Mutating a nanobody against a Flavobacterium sorting domain protein

The target was the secretion system C-terminal sorting domain-containing protein from Flavobacterium.

Target sequence: MKNFYATLLLLLITCSFSLAQTKISFHKKGDNTAPADSDPLNLKYYPNPVKDVFYISFDKEITTIAVINFLGQTVIEKSIHSVQGSVDMSALAPGVYFIKVTTPSLSKTLKIIKE

Starting nanobody, numbered sequentially along the chain: QVQLQESGGGLVQAGGSLRLSCAASGSISDNSTMGWYRQAPGKEREFVAGIDDVGFKQYADSVKGRFTISRDNAKNTVYLQMNSLKPEDTAVYYCAVLQIYLDDGDDSELRFYYYWGQGTQVTVSS

Modelled complex:
């Protein structure tokens, strides 16, 4: 029963989210970043540290997001196919994680802290 | 290039305690995890405990509450305090270091390098 496919289906809750909440600054030092809104790839991500849900946006399509724990294991992998995506990390243990963001042309890996 | 030296294994009665140590020599990156795995006869090597470079710890369910991992970054040494030992804890315990390299570019690459100690026998008699 450890195969968890139900969430994969996506509840594309599309957010009719207010686009407005796109500007997030990182307040925690030591999380590998300059201010998020000035990332050279125009990739924005928040929060870091994350407690529950991690959000990411880019000016081009994101294909997948993978969450890799500090043991090098991929613990979440999610298809996005959108300029915005999120990952529910609430069930993960606190610690260092690496988020691999893949687009059709490149991939970028971020170091974040889960609380 | 990383060499690992375990110590502290041995024979102990059920309910007893042992403290394992593992000193790492050579270069260890800032993004490193140190930890312990074990392998009982006829079984696959399994994760026991790990501690990341920030100090967060993770334990296998079977050892939570009984084992405590800690690390001394100045000495590049990881410790495993094992209390309330059970016969099921009998295994060869391996120190492990996972070095994680993260390139800082537009197309960043994440590379993992695993280093293993020689193992130390822990035997828990009933």
């Amino acid at each position: 029963m450890k195969n968890f496919y139900a969430t994969l289906l996506l509840l594309l809750i599309t957010c009719s989210f207010s686009l407005a909440q796109t500007k997030i600054s990182f307040h925690k030092k030591g999380d590998n970043t300059a201010p998020a809104d000035s990332d050279p790839l125009n990739l924005k991500y928040y929060p870091n540290p994350v407690k529950d849900v991690f959000y990411i946006s880019f000016d081009k399509e994101i294909t997948t997001i993978a969450v890799i724990n500090f043991l090098g294991q991929t613990v979440i992998e999610k298809s996005i196919h959108s300029v915005q995506g999120s990952v529910d990390m609430s069930a993960l243990a606190p610690g260092v994680y690496f988020i691999k963001v893949t687009t059709p042309s490149l991939s970028k890996t971020l170091k974040i802290i889960k609380e | 290039q990383v060499q690992l030296q375990e110590s502290g294994g041995g024979l102990v009665q059920a309910g007893g305690s042992l403290r394992l140590s593992c000193a790492a020599s050579g270069s260890i990156s800032d993004n490193s995890t140190m930890g312990w795995y074990r392998q009982a006869p006829g079984k696959e090597r399994e994760f026991v405990a790990g501690i990341d470079d920030v100090g967060f710890k993770q334990y296998a369910d079977s050892v939570k509450g009984r084992f405590t991992i800690s690390r001394d970054n100045a000495k590049n040494t990881v410790y495993l305090q094992m209390n309330s030992l059970k016969p099921e804890d009998t295994a060869v315990y391996y120190c492990a270091v996972l070095q994680i390299y993260l390139d800082d570019g537009d197309d960043s690459e994440l590379r993992f390098y695993y280093y293993w100690g020689q193992g130390t026998q822990v035997t828990v008699s009933s």

All structures were computer models, and the binding outcomes were predicted from them rather than measured.

1. D52A+L102I came out ahead of the starting design in the prediction and became the incumbent. In CDR2, Asp52 had touched target Phe70 and Val96 and hydrogen-bonded to the Val96 backbone; alanine kept only Phe70. In CDR3, Ile102 added target Phe98 to leucine's contact with Thr109. The pose shifted, bringing binder Phe56 onto target Phe70 and Val96 but breaking binder Asp53's salt bridge to Lys111. Removing a charge from a greasy patch may have helped, as may the extra packing.

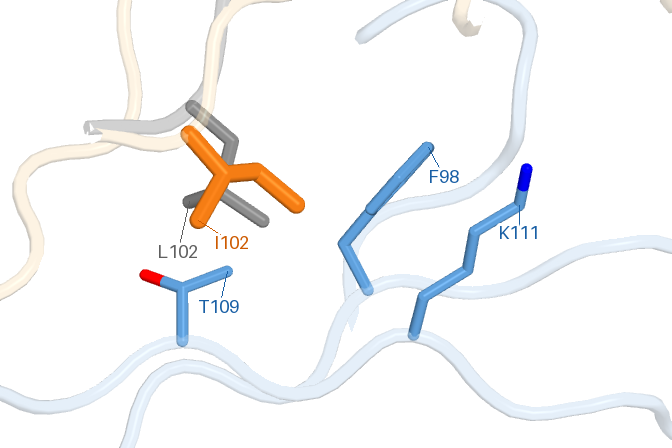
L102I near target Phe98, Thr109 and Lys111, with the old side chain gray, the new one orange and target residues blue. Only one of the repeated predictions is pictured each time, with dashes for its possible hydrogen bonds; a bond that most other predictions lack is treated as absent in the text.

2. With S108E+L110I, the prediction put the mutant ahead, and both CDR3 mutations were kept. Binder Glu108 retained serine's backbone pairing with target Ser107 and added a salt bridge to target Lys108. Ile110 reached target Ile68 as well as leucine's partners, Phe98 and Thr109. In the adjusted pose, binder Glu109 also paired with target Lys100. Acids facing lysines beside a hydrophobic anchor plausibly explained the gain.

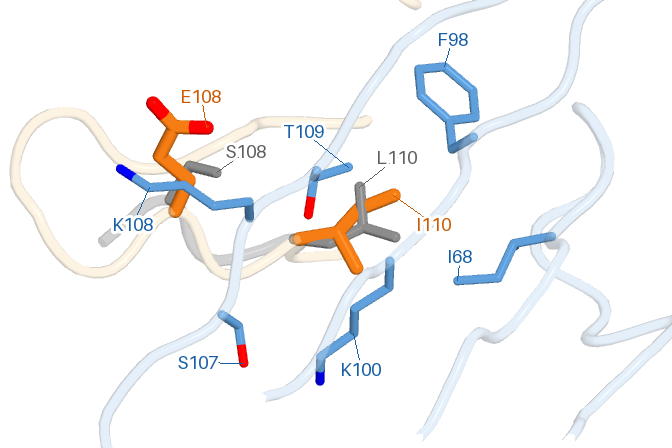
S108E+L110I with target Ile68, Phe98, Lys100, Ser107, Lys108 and Thr109.

3. I28L+A52S+V54L+K57A also came out ahead in the prediction and was carried forward whole. In CDR2, Leu54 rested on target Val96, which valine had only grazed, while Ser52 kept alanine's contact with Phe70. Binder position 57 still just brushed Phe70, and position 28 in CDR1 had no stable contact either way. Binder Asp53 regained its salt bridge to Lys111, though Phe56 left target Ile113. Leucine's longer reach was a plausible contributor, but no mutation was isolated.

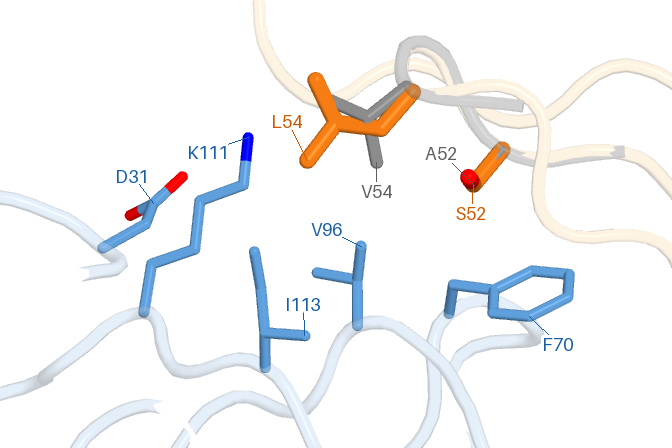
A52S and V54L near target Phe70, Val96 and Lys111, with the old binder overlaid on the new pose.

4. S52T+F56D fell far behind the incumbent in the prediction and was dropped. Binder Ser52 had sat against target Phe70, and Phe56 had covered Phe70, Pro94, Gly95 and Val96. The mutant could not be placed reliably, so its contacts were unknown. Replacing an aromatic ring with a charge on that nonpolar surface was the likely problem, although threonine's extra bulk could have contributed.

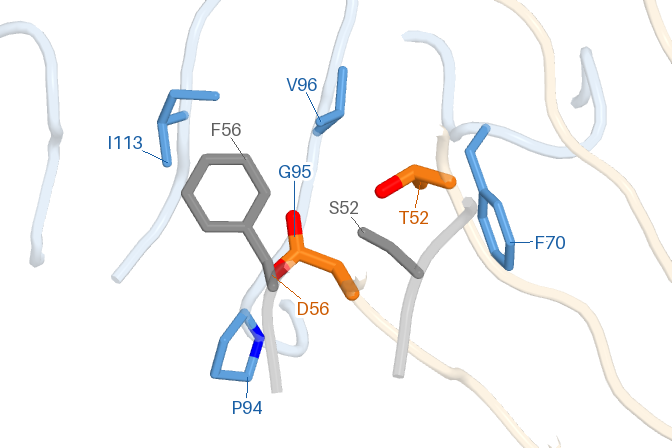
F56D and S52T with target Phe70, Pro94, Gly95, Val96 and Ile113.

5. D106E+E109D came out level in the prediction, leaving the incumbent in place. In CDR3, Asp106 had hydrogen-bonded through its backbone to target Lys108, whereas Glu106 only skimmed that strand. The shorter Asp109 preserved the salt bridge to target Lys100, and binder Glu108 gained a backbone pairing with target Thr109. Either acid seemed able to reach Lys100.

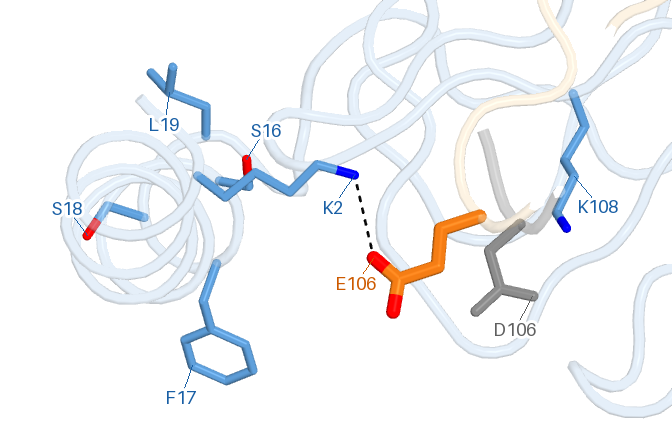
D106E with target Lys108 and the Ser16 to Leu19 stretch.

6. The prediction could not separate Q99N+E109D from the incumbent, which stayed. Neither glutamine nor asparagine at CDR3 position 99 held a contact with the target. Binder Asp109 kept the Lys100 salt bridge and added a hydrogen bond to target Ser107, while binder Asp106 and Asp107 lost their contacts with target Lys108 and Leu106, respectively. The loop apparently traded contacts without net benefit.

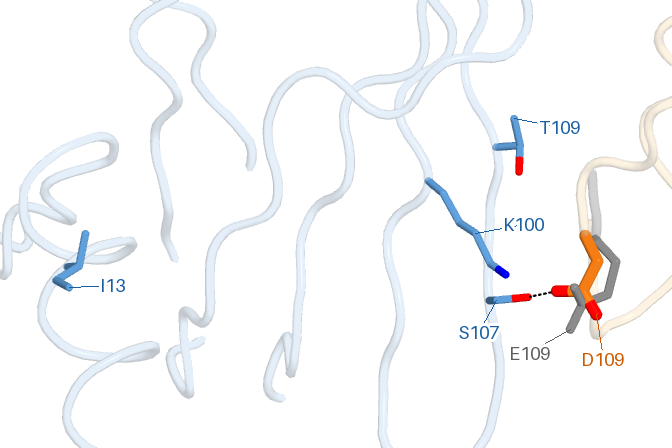
E109D with target Lys100, Ser107 and Thr109.

7. Q58M+E109D finished about even in the prediction and was not kept. In CDR2, Met58 lay against target Phe70 and Leu71, just as glutamine had. Binder Asp109 again bonded to target Lys100 and Ser107. Methionine is greasier than glutamine, but it found no new partner here, which may be why little changed.

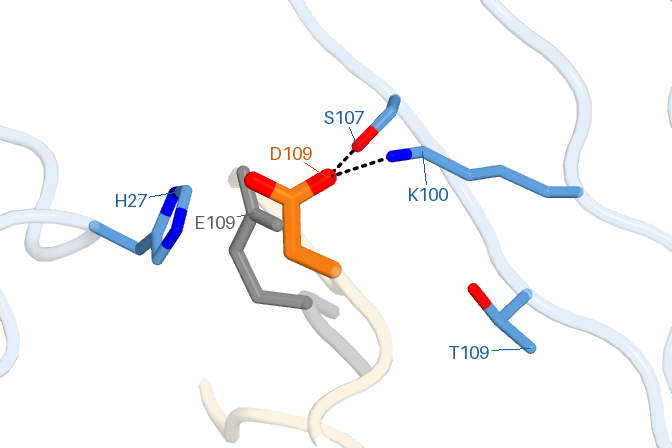
E109D near target Lys100, Ser107 and Thr109, with the old binder overlaid on the new pose.

8. For Q58M+D104S, the predicted result was a tie, so the incumbent remained. Binder Met58 reproduced glutamine's packing on target Phe70 and Leu71, and CDR3 position 104 had no lasting contact as either aspartate or serine. Binder Asp106 swapped its bond to target Lys108 for a backbone pairing with Ser107. The charge at 104 appeared dispensable.

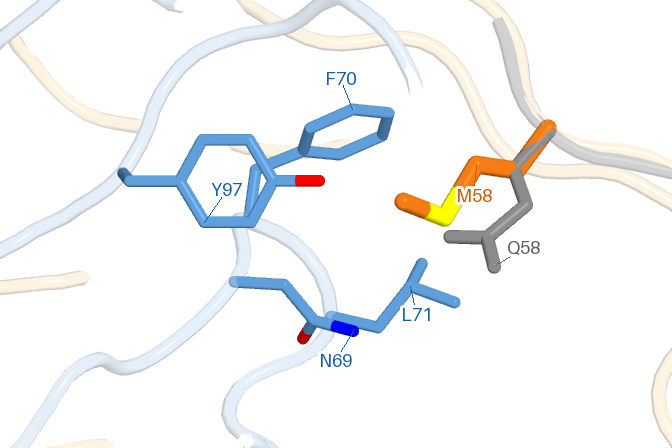
Q58M near target Asn69, Phe70 and Leu71, with the old binder overlaid on the new pose.

9. E108S+I110L, which reversed the second mutant's changes, came out behind in the prediction and was discarded. Binder Ser108 kept the backbone pairing with target Ser107 but lost glutamate's packing and salt bridge with target Lys108, as binder Asp106 lost its bond to that lysine. Leu110 matched isoleucine's contacts with target Ile68, Phe98 and Thr109. That pointed toward the glutamate as the more important residue, though the two were never tested apart.

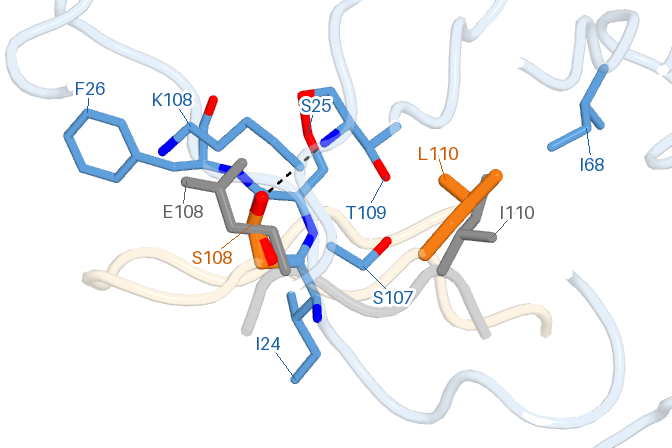
E108S+I110L with target Ile68, Ser107, Lys108 and Thr109.

10. Q58M+D106E landed neither ahead nor behind in the prediction, and the incumbent stood. Binder Met58 still touched target Phe70 and Leu71, and this time Glu106 preserved aspartate's backbone hydrogen bond to target Lys108. A bond made through the main chain would be expected to depend little on side-chain length.

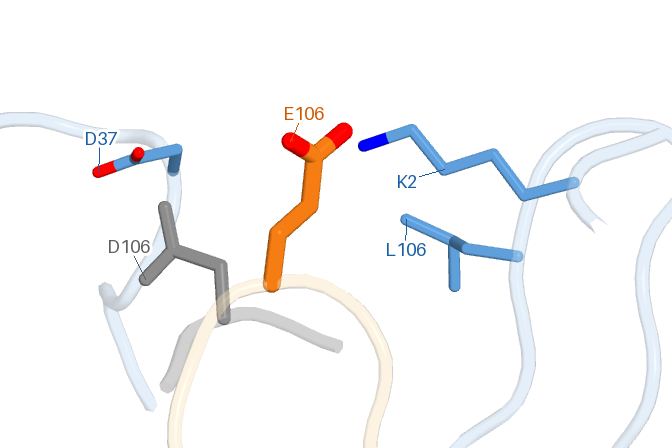
D106E near target Lys2, Asp37 and Leu106, with the old binder overlaid on the new pose.

11. The prediction placed G50N+D107L far behind, and it was rejected. In CDR2, Gly50 had lightly touched target Phe70 and Leu71; asparagine grazed only Leu71. In CDR3, Leu107 still met target Leu106 but could not make aspartate's hydrogen bond to the Ser107 backbone. As the pose moved, framework Phe47 came off target Leu71 and binder Phe56 came off Phe70. A side chain at 50 may have crowded that target loop, with the lost hydrogen bond another possible cost.

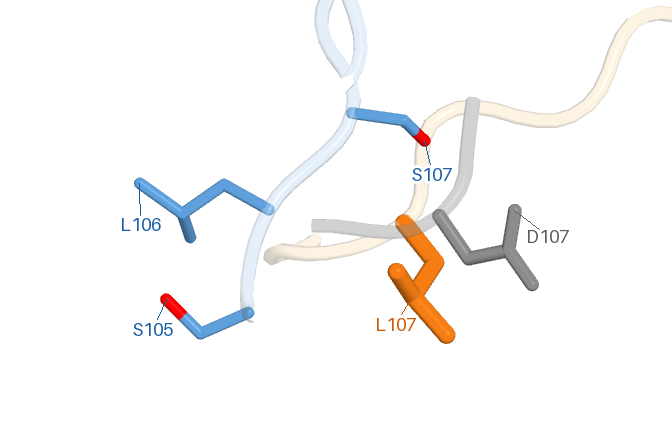
D107L near target Ser105, Leu106 and Ser107, with the old binder overlaid on the new pose.

12. L98E+Y114D trailed by a wide margin in the prediction and was set aside. In CDR3, Leu98 had packed against target Leu71, while glutamate only skirted Phe70 to Gly72. Tyr114 had grazed Leu71 and Gly72, and aspartate held no contact. Binder Asp107 also lost target Leu106 and Ser107. Acids probably suited this hydrophobic loop poorly, since it offered no positive charge to repay the cost of shedding water.

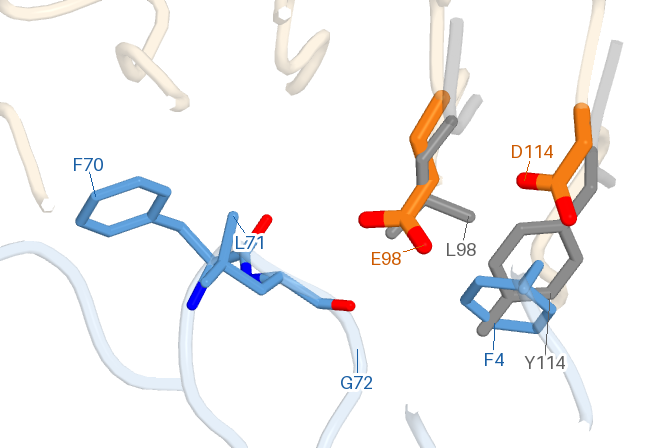
L98E+Y114D with target Phe70, Leu71 and Gly72.

13. Q58M+I100T+D107S+I110V came out behind in the prediction, so none of it was kept. Binder Met58 added target Asn69 to its usual partners, and Thr100 still touched target Phe98, though with a smaller, more polar side chain. Binder Ser107 lost aspartate's packing on target Leu106 and its bond to the Ser107 backbone. Val110 lost target Phe98 and only grazed Ile68 and Thr109. With Q58M neutral in earlier combinations, the smaller CDR3 side chains were the likelier cause.

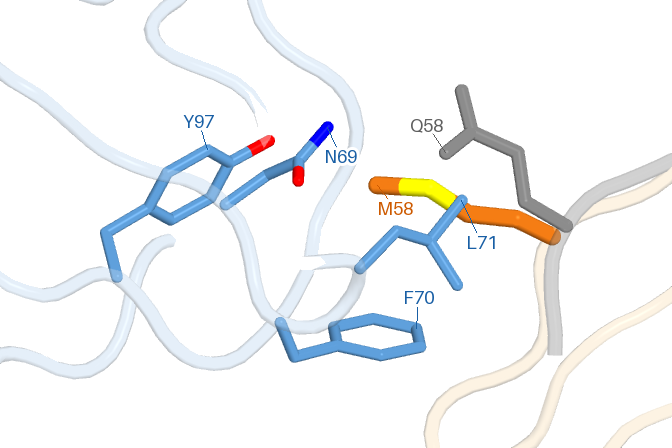
Q58M with target Asn69, Phe70, Leu71 and Tyr97.

14. S52M+L98V ended up well behind in the prediction and was dropped. Binder Met52 reached target Val96 as well as serine's partner Phe70, but binder Leu54 lost Val96 and Asp53 lost its Lys111 salt bridge. Val98 gave up leucine's contact with target Leu71 and merely brushed Phe70. Methionine may have displaced its CDR2 neighbors, and valine may have been too short.

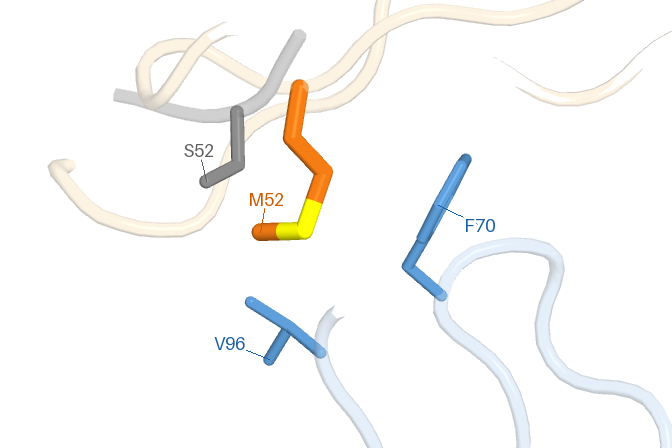
S52M with target Phe70 and Val96.

15. D53Q+D106N drew level with the incumbent in the prediction and did not replace it. In CDR2, Gln53 lost aspartate's salt bridge to target Lys111 and found no stable substitute. In CDR3, Asn106 paired with the target Ser107 backbone instead of bonding to Lys108, while binder Phe56 gained target Ile113. Neither charge appeared essential, unless the new contacts masked a loss.

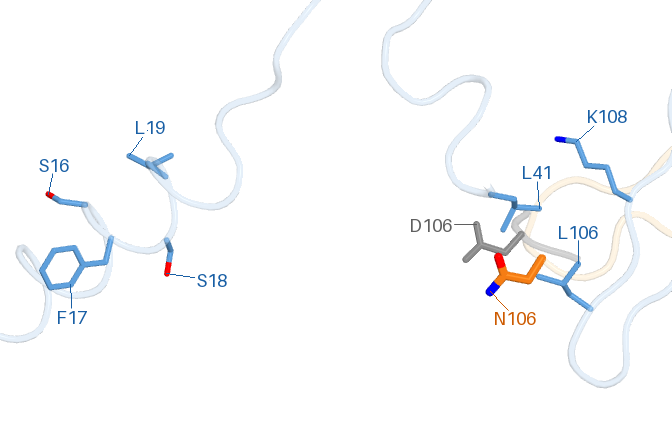
D53Q's companion mutation D106N with target Leu41, Leu106 and Lys108.

The best design overall was the third mutant, which came out far ahead of the start in the prediction and had a confidently modeled interface. It carried I28L+D52S+V54L+K57A+L102I+S108E+L110I.

Final sequence: QVQLQESGGGLVQAGGSLRLSCAASGSLSDNSTMGWYRQAPGKEREFVAGISDLGFAQYADSVKGRFTISRDNAKNTVYLQMNSLKPEDTAVYYCAVLQIYIDDGDDEEIRFYYYWGQGTQVTVSS

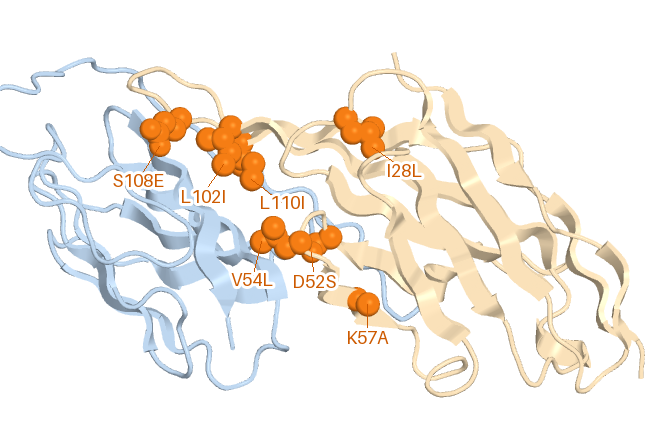
The whole final complex, with the target pale blue, the binder pale orange and side chains that differ from the start as orange spheres.

The predictions favored hydrophobic cover for the target's nonpolar surface. Binder Phe47 and Leu98 met target Leu71, while Phe56 and Leu54 covered the patch from Phe70 to Val96. Isoleucines at binder 100, 102 and 110 gathered on target Phe98, with Ile110 and Phe112 reaching Ile68. Near target Phe70, small residues fared best: glycine at 50 and serine or alanine at 52.

Along the target's Leu106 to Thr109 strand, the models favored backbone pairing supported by acids: binder Asp107 bonding to the Ser107 backbone, Glu108 facing Lys108, and either acid at 109 facing Lys100. Binder positions 53, 58, 99, 104 and 106 tolerated the substitutions tried.

The changes to avoid, all inferred from combined mutations, were acids at binder 56, 98 or 114, added bulk at 50 or 52, smaller side chains at 98, 100 or 110, and loss of the acids at 107 and 108.